# Reshaping a minibinder for a thymidylate kinase-like protein

The target is a thymidylate kinase-like domain-containing protein from the DPANN group.

Target sequence: MKVIEFMGMPRAGKSTQFELVETVLSYAKKKKVRCLYEAVRNCPLDRKDRFQYNSWSLHHTINRLMEARMQDVDYILVERGIWDHAAFSIALYFDGKISKQQYLAQRRYCKGFGFLEDTVLAFFIDPETSVEREQKYHNQQGIVTNINFLSYLFEAYKRTIKKVEQKICIIDSSKPLEENTEEIFSHIEQL

Starting binder: RKFSKEEIELMKEVADALSKKIEKRFERRAKKGGNKSPSSYEEMKEELAEILKIAFKLIFKELQ

Folding the sequences together gives this model.
Amino acid sequence: MKVIEFMGMPRAGKSTQFELVETVLSYAKKKKVRCLYEAVRNCPLDRKDRFQYNSWSLHHTINRLMEARMQDVDYILVERGIWDHAAFSIALYFDGKISKQQYLAQRRYCKGFGFLEDTVLAFFIDPETSVEREQKYHNQQGIVTNINFLSYLFEAYKRTIKKVEQKICIIDSSKPLEENTEEIFSHIEQL
Amino acid sequence: RKFSKEEIELMKEVADALSKKIEKRFERRAKKGGNKSPSSYEEMKEELAEILKIAFKLIFKELQ
């Protein structure tokens, strides 16, 4: 069994690749695949308390990973896993939304559970391109401060990939979709 | 190249599965204040076509 995390910048092709990888593993390679989609949408807490909100999401993700690892499956694909939560806590600290002590607590906790994952696919796109893709996709004006937070996220992901103890595949989402897909499958085959 | 009956059925299964997954993601984003215009639907279909092309290429490379 292999546990694969998909982490990275918004609008960097993570969700598209997630569905591609699941489909090819299931239908071409005849593998049993369990998908763990993003946990944050199930959070009952007020988003104002960012530390509690992100901690709940992290705990929910860890619990789902531990449960899924008990199943007789070949792959577990997790959309924003342990290392993505570690990166997000860094970005929130840079943005002044959580304290240094809260950030350090979350980072240490994430590291303690990194062993639940075998590899990380890290999707990168520059903050400006992420904003452009988001605006094109949403017919909304005045997405204020998204570029500032996306810049914090970009820096947070750069720092986080240096800390990931598992095998890592870094995907430059400015490259063609097919080229990145081939790189991902080459990485998966070497696990 | 001519595809066998089994290969055609596999392509239909893959196309159906991927289409449902991509459409579900599109609908979720649209429901949260996303764009439901004909142009955004057309963009989703173009994205799906590209995704299917890549999936079929990888699947049939594996079967060879």
């Amino acid at each position: 069994m292999k546990v694969i995390e998909f982490m990275g910048m918004p609008r960097a092709g993570k969700s598209t690749q997630f569905e591609l990888v699941e489909t090819v593993l299931s239908y071409a390679k005849k593998k049993k695949v369990r998908c763990l989609y993003e946990a944050v949408r199930n959070c009952p807490l007020d988003r104002k308390d960012r530390f509690q909100y992100n901690s709940w999401s992290l705990h929910h993700t860890i619990n789902r990973l531990m449960e899924a690892r008990m199943q007789d499956v070949d792959y577990i694909l997790v959309e924003r896993g342990i290392w993505d939560h570690a990166a997000f806590s860094i970005a929130l600290y840079f943005d002044g939304k959580i304290s240094k002590q809260q950030y350090l607590a979350q980072r240490r906790y994430c590291k303690g559970f990194g062993f639940l994952e075998d590899t990380v696919l890290a999707f990168f796109i520059d903050p400006e391109t992420s904003v452009e893709r988001e605006q094109k996709y949403h017919n909304q004006q005045g997405i204020v401060t998204n570029i500032n937070f996306l810049s914090y996220l970009f820096e947070a992901y750069k720092r986080t990939i240096k800390k990931v103890e598992q095998k890592i595949c870094i995907i430059d989402s400015s490259k063609p979709l097919e080229e990145n897909t081939e790189e991902i499958f080459s990485h998966i085959e070497q696990l | 190249r001519k595809f066998s009956k089994e290969e055609i059925e596999l392509m239909k299964e893959v196309a159906d599965a991927l289409s449902k997954k991509i459409e579900k993601r599109f609908e979720r984003r649209a429901k949260k204040g996303g764009n439901k215009s004909p142009s955004s639907y057309e963009e989703m279909k173009e994205e799906l076509a590209e995704i299917l092309k890549i999936a079929f290429k990888l699947i049939f490379k594996e079967l060879q």

Every structure and binding effect here is predicted by computer, not measured in a lab.

## Mutant 1

Would Lys21→His, Arg25→Tyr, Lys32→Glu and Asn35→His upgrade the starting binder, our working design? Its Lys21 forms salt bridges with the target's Glu19 and Glu22, and its Arg25 with Glu19 and Glu79. Binder positions 32 and 35 contribute little contact.

No, the prediction is a large downgrade, with no reliable docking position. Removing two positive charges from an acidic patch is a plausible cause. The working design stands.

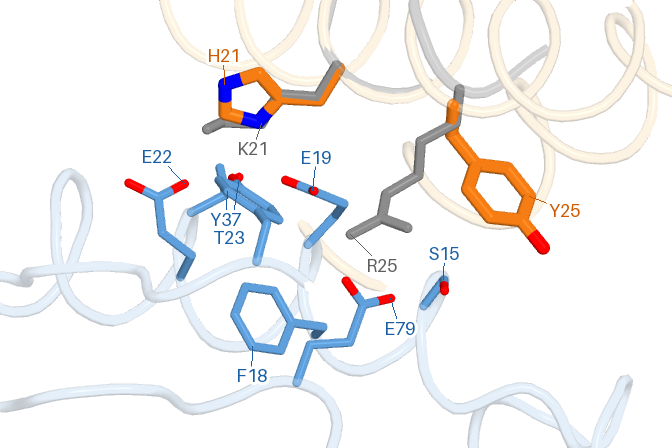
Arg25→Tyr and Lys21→His near the target's Glu19, Glu22 and Glu79, with old side chains gray, new ones orange and target residues blue. Throughout, dashed lines are the polar contacts of just the one model drawn; the text counts only contacts that most of the models share.

## Mutant 2

How would predicted binding shift with Phe26→Gln and Ile54→Leu? The binder's Phe26 rests on the target's Tyr137, while Ile54 nestles among the target's Leu20, Leu177, Glu178 and Thr181.

It would likely weaken. Gln26 finds no lasting partner, Leu54 misses Leu20, and the binder shifts position. Either loss of hydrophobic packing could be responsible.

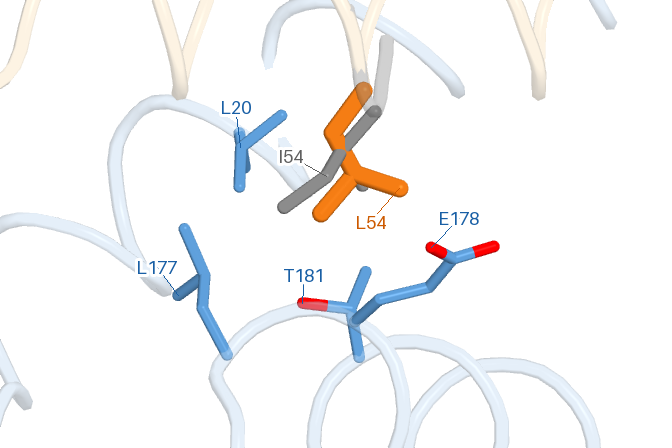
Ile54→Leu beside the target's Leu20, Leu177, Glu178 and Thr181.

## Mutant 3

Would Gly33→Asn, Ile51→Gln and Leu58→Phe be expected to raise or lower binding? Gly33 grazes the target's His138 loop, Ile51 touches its Thr16 and Leu20, and Leu58 its Val24 and Phe185.

Neither, by the prediction, so the working design stays. Asn33 meets His138, Gln51 hydrogen-bonds to the target's Glu19, and Phe58 adds the target's Thr181 and Glu182. The binder's Lys21 loses its Glu19 salt bridge, perhaps offsetting these gains.

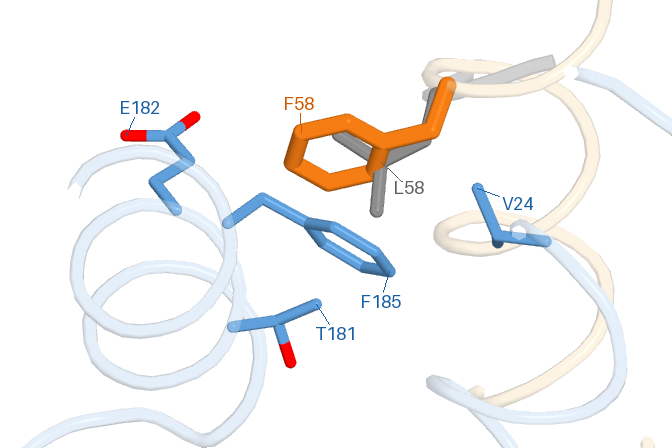
Leu58→Phe with the target's Val24, Thr181, Glu182 and Phe185.

## Mutant 4

Suppose we swap in Lys21→Ala, Arg25→Lys, Arg29→Glu and Asn35→Tyr. Is that an upgrade? Lys21 and Arg25 hold the target's acidic patch, Arg29 hydrogen-bonds to its Tyr137 near its Arg11, and Asn35 brushes its Asn139.

No, a steep predicted downgrade. Glu29 pairs with Arg11, but Ala21 and Lys25 make no salt bridges, and Tyr35 has no stable contact. Lys25 hydrogen-bonds to the target's Thr16 instead, suggesting that charge alone cannot replace arginine's long, forked side chain.

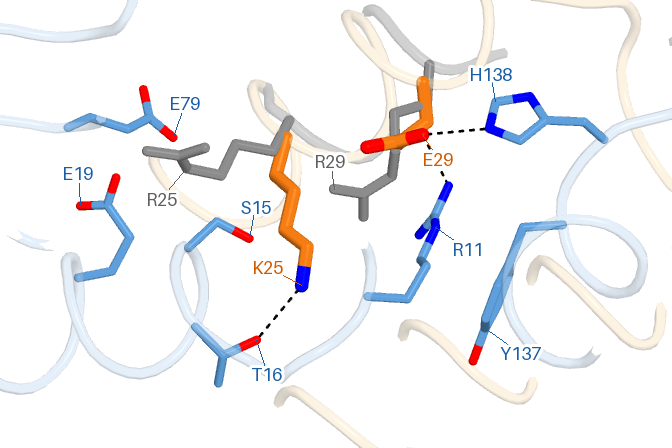
Arg25→Lys and Arg29→Glu near the target's Arg11, Thr16, Glu19 and Glu79.

## Mutant 5

What happens to modelled binding with Arg25→Ala and Glu50→Leu? Besides its salt bridges, Arg25 lies against the target's Ser15 and Tyr37. Glu50 touches the target's Leu177.

It probably weakens. Leu50 still meets Leu177, while little Ala25 loses hold of the target, making the missing arginine the likelier cause.

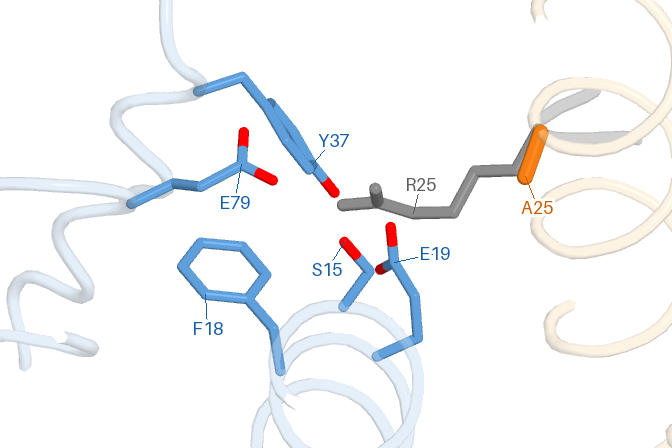
Arg25→Ala with the target's Ser15, Glu19, Tyr37 and Glu79.

## Mutant 6

Would Leu10→Glu, Glu13→Ile, Glu43→His and Glu50→Asp be predicted to raise or lower binding? Leu10 leans on the target's Tyr27, which Glu13 only skims. Glu43 grazes the target's Lys136, and Glu50 meets its Leu177.

Lower it, most likely. Glu10 pairs with the target's Lys30, Ile13 takes up Tyr27, and His43 engages the Lys136 backbone and neighboring Tyr137. These gains may not repay the packing lost at binder positions 10 and 50.

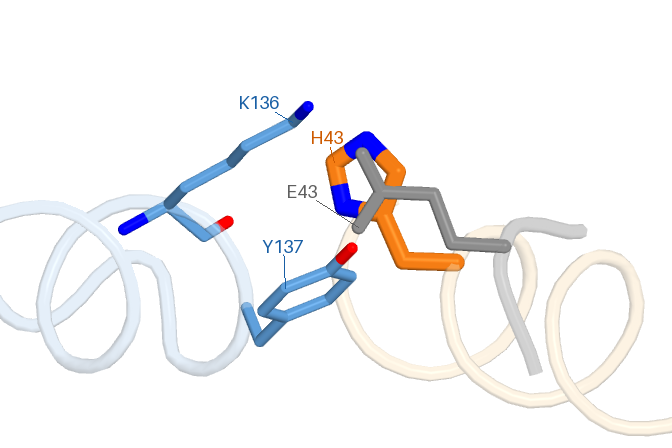
Glu43→His beside the target's Lys136 and Tyr137.

## Mutant 7

Is Arg25→Gln with Glu50→Trp an upgrade? Arg25 bridges the target's Glu19 and Glu79, and Glu50 rests on its Leu177.

No, predicted binding falls sharply. Neutral Gln25 hydrogen-bonds to the target's Ser15 backbone but cannot form salt bridges, and bulky Trp50 finds no steady perch. Both losses probably matter.

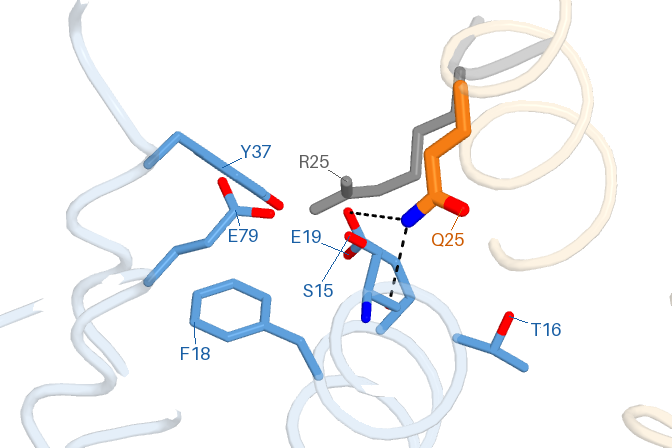
Arg25→Gln near the target's Ser15, Glu19 and Glu79.

## Mutant 8

How would computed binding respond to Phe26→Met, Glu50→Met, Ile54→Met and Ala55→Gly? The first three touch the target's Tyr137, its Leu177 and its Leu20–Leu177 patch, respectively. Ala55 skims the target's Leu20 and Val24.

It would likely weaken. Met50 keeps Leu177, but Met54 loses it and Met26 leaves Tyr137. Flexible methionines may fit less snugly, and glycine could loosen the binder's second helix.

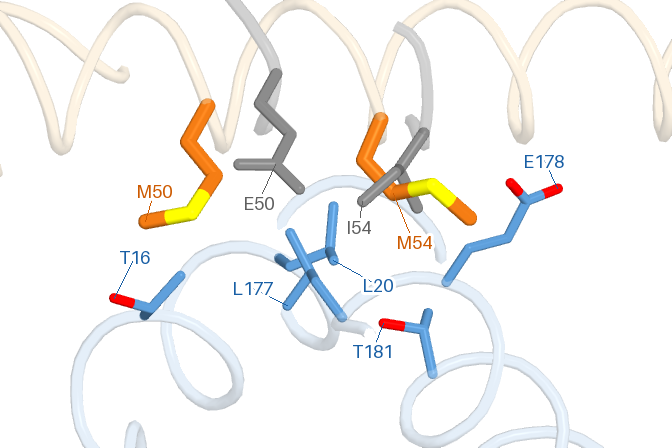
Ile54→Met and Glu50→Met with the target's Leu20, Leu177 and Thr181.

## Mutant 9

Would Val14→Ala, Lys24→Arg and Gly33→Asn be expected to raise or lower binding? Val14 sits against the target's Tyr27, Lys24 has no regular partner, and Gly33 grazes the target's His138 loop.

Raise it, most likely, and this becomes the working design. Ala14 keeps Tyr27, Arg24 stays free, and Asn33 settles on His138. A smaller residue may fit better against Tyr27, though no mutation is tested alone.

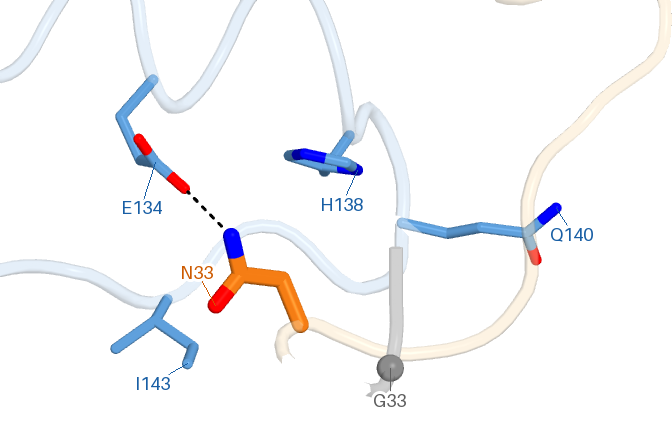
Gly33→Asn near the target's Glu134, His138 and Gln140.

## Mutant 10

Suppose the binder takes Ala14→Ile and Lys21→Ala. Is that an upgrade? Ala14 touches the target's Tyr27, while Lys21 lies on its Glu19 and pairs with its Glu22.

No, a large predicted downgrade. Ile14 still touches Tyr27, but the Glu22 salt bridge disappears and the binder moves. Isoleucine's bulk may push the first helix out of place.

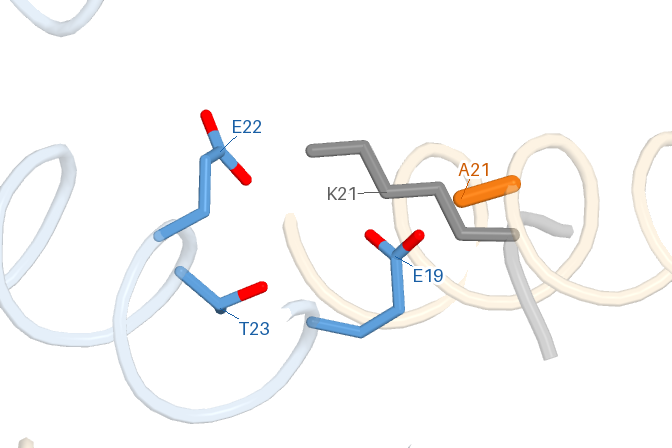
Lys21→Ala beside the target's Glu19, Glu22 and Thr23.

## Mutant 11

How would predicted binding shift with Lys21→Phe and Glu47→Arg? Lys21 pairs with the target's Glu22, and Glu47 only brushes its Tyr137.

It would probably weaken greatly. Phe21 lies against the target's Glu19, Leu20 and Thr23, while Arg47 adds little. The binder shifts, pulling its Leu10, Glu13 and Ala14 off the target's Tyr27, perhaps to accommodate the new ring.

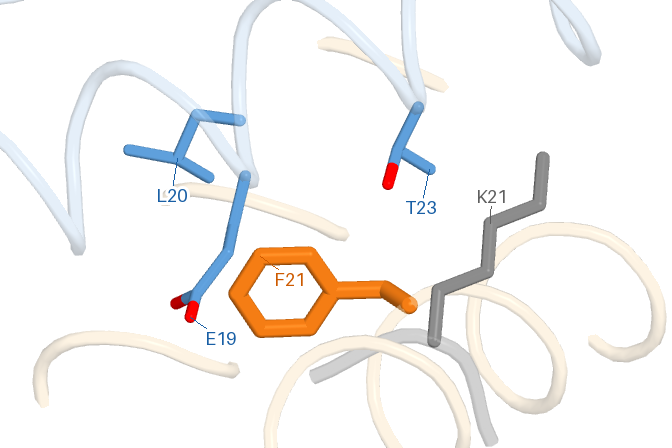
Lys21→Phe near the target's Glu19, Leu20 and Thr23, with the old binder overlaid on the new pose.

## Mutant 12

Would Lys21→Ala, Arg29→Glu and Ile51→Gln be predicted to raise or lower binding? Lys21 pairs with the target's Glu22, Arg29 sits between its Arg11 and Glu134, and Ile51 touches its Thr16 and Leu20.

Neither, most likely, so the working design stays. Glu29 trades partners, attracting Arg11 but repelling Glu134. Gln51 hydrogen-bonds to the target's Thr16 backbone and Glu19, possibly compensating for the lysine. Losing Lys21 thus seems tolerable in some combinations.

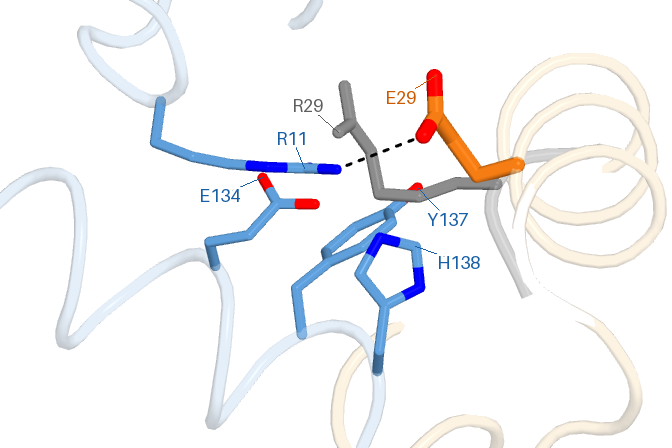
Arg29→Glu with the target's Arg11, Glu134 and Tyr137.

## Mutant 13

Are Arg25→Gln and Ile54→Val an upgrade? Arg25 bridges the target's Glu19 and Glu79, and Ile54 spans its Leu20 and Leu177.

No, a predicted downgrade. Gln25 again settles for the target's Ser15, and the shorter Val54 misses Leu20. Both losses plausibly contribute.

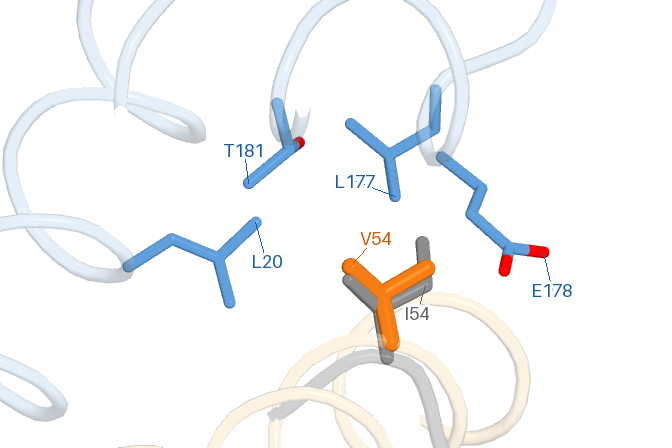
Ile54→Val beside the target's Leu20, Leu177, Glu178 and Thr181.

## Mutant 14

What would Ala14→Ile, Ser39→Tyr and Glu43→Gln do to modelled binding? Ala14 touches the target's Tyr27, while Ser39 and Glu43 skim its Lys136–Asn139 stretch.

It would likely weaken a great deal. Tyr39 gains the target's Tyr137, but the binder's Leu18 and Asn33 lose the target's Leu20 and His138, respectively. Ile14 keeps Tyr27, yet both mutants carrying it fare badly, hinting at crowding.

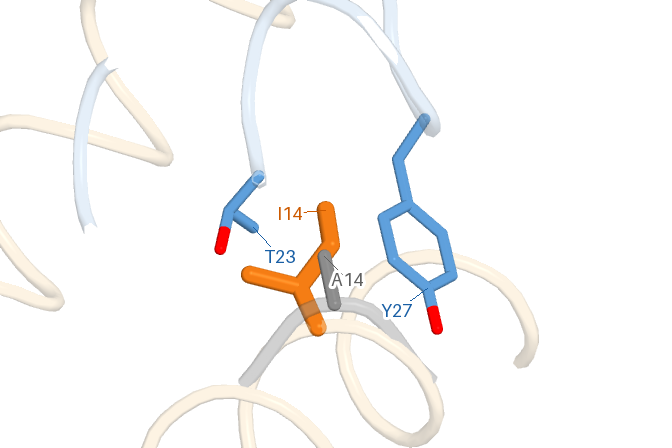
Ala14→Ile near the target's Thr23 and Tyr27.

## Mutant 15

Would Ser40→Ala, Ile51→Ala, Leu58→Phe and Lys61→Arg be expected to raise or lower binding? Ser40 grazes the target's Tyr137, Ile51 touches its Thr16 and Leu20, and Leu58 its Val24 and Phe185. Lys61 has no steady partner.

Raise it, the prediction says, and all four join the working design. Ala40 rests on Tyr137, Ala51 keeps only Leu20, Phe58 adds the target's Thr181 and Glu182, and Arg61 forms a salt bridge with Glu182. Mutant 3 carried Phe58 without net gain, so the combination may be what counts.

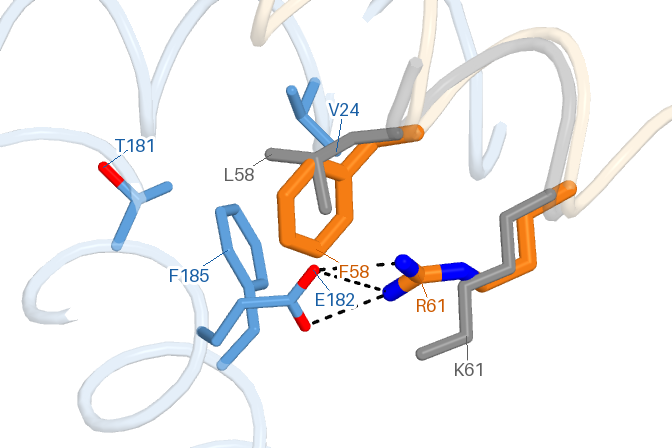
Leu58→Phe and Lys61→Arg with the target's Val24, Glu182 and Phe185.

## Mutant 16

Would Ala40→Met and Phe58→Met be an upgrade? Ala40 touches the target's Tyr137, and Phe58 covers its Val24, Thr181, Glu182 and Phe185.

No, the predicted result is a wash, and the working design stands. Met40 keeps Tyr137, while Met58 keeps just Val24 and Phe185, suggesting that these hydrophobic contacts matter more than the ring.

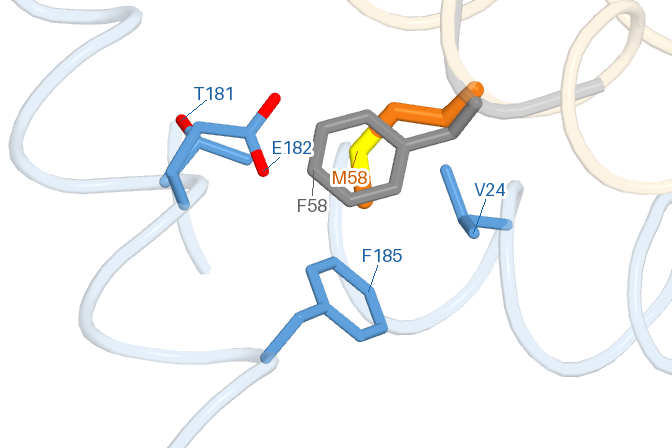
Phe58→Met beside the target's Val24, Thr181, Glu182 and Phe185.

## Mutant 17

How would computed binding shift with Arg29→Glu, Lys32→Arg and Glu50→Leu? Arg29 pairs with the target's Glu134 beside its Arg11, Lys32 is free, and Glu50 touches the target's Leu177.

It would probably not shift, so the working design stays. Glu29 pairs with Arg11 instead, Leu50 keeps Leu177, and Arg32 meets the target's like-charged Arg41. These look like even trades.

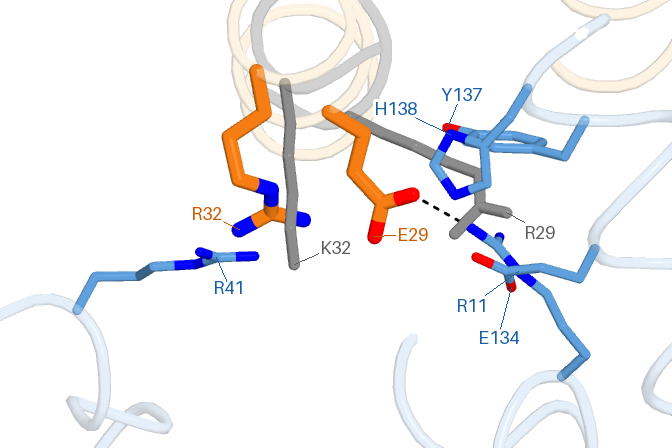
Arg29→Glu and Lys32→Arg near the target's Arg11, Arg41 and Glu134.

## Mutant 18

Would Lys32→Arg and Asn35→Tyr be predicted to raise or lower binding? Lys32 has no lasting contact, and Asn35 hydrogen-bonds to the target's Asn139.

Raise it, most likely, and both are kept. Arg32 again meets the target's Arg41, and Tyr35 lies across its His138 and Asn139. The binder's Ser37 and Ala40 also gain the target's Lys136. A better-seated binder loop may explain the gain, although Tyr35 found no such hold in mutant 4.

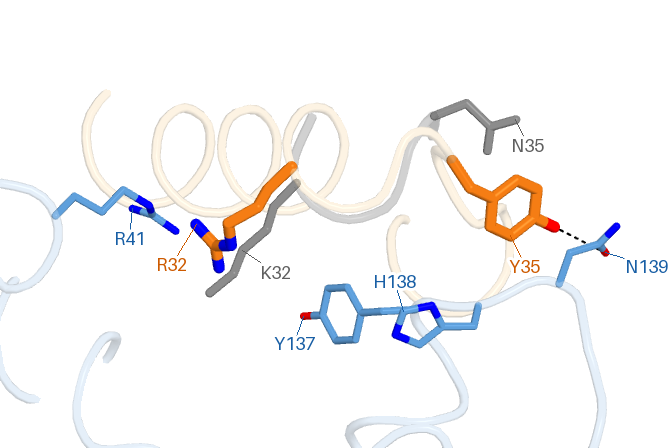
Asn35→Tyr and Lys32→Arg with the target's Arg41, His138 and Asn139.

## What this target wants

The best design combines mutants 9, 15 and 18. Its modelled interface is confident, and it is predicted to bind far better than the starting binder.

Final binder: RKFSKEEIELMKEAADALSKKIERRFERRAKRNGYKSPSAYEEMKEELAEALKIAFKFIFRELQ

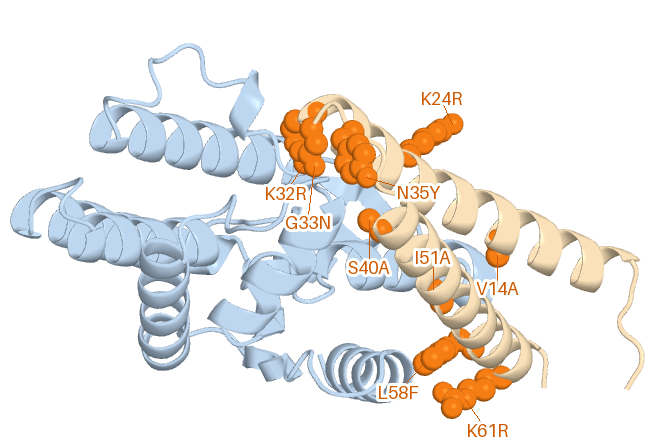
The final complex, with the target pale blue, the binder pale orange and changed side chains as orange spheres.

Mutations always came in groups, so individual credit is uncertain. Still, the predictions favor arginine at binder position 25, bridging the target's Glu19 and Glu79. Every mutant replacing it loses ground. They also favor the binder's Ile54 between the target's Leu20 and Leu177, and its Phe26 on the target's Tyr137.

Against the target's Tyr27, they favor leucine at binder position 10 and a small alanine at 14. Position 58 suits a sizable hydrophobic side chain against the target's Val24 and Phe185, while the binder's Lys21 and Arg61 supply positive charge for the target's Glu22 and Glu182. The binder's Asn33, Tyr35 and Ala40 cover the target's Lys136–Asn139 stretch, and position 29 appears to accept either charge.

The predictions argue against isoleucine at binder position 14, aromatic rings at 21, and aspartate or tryptophan at 50. They also discourage trading established salt bridges or hydrophobic packing for new contacts elsewhere.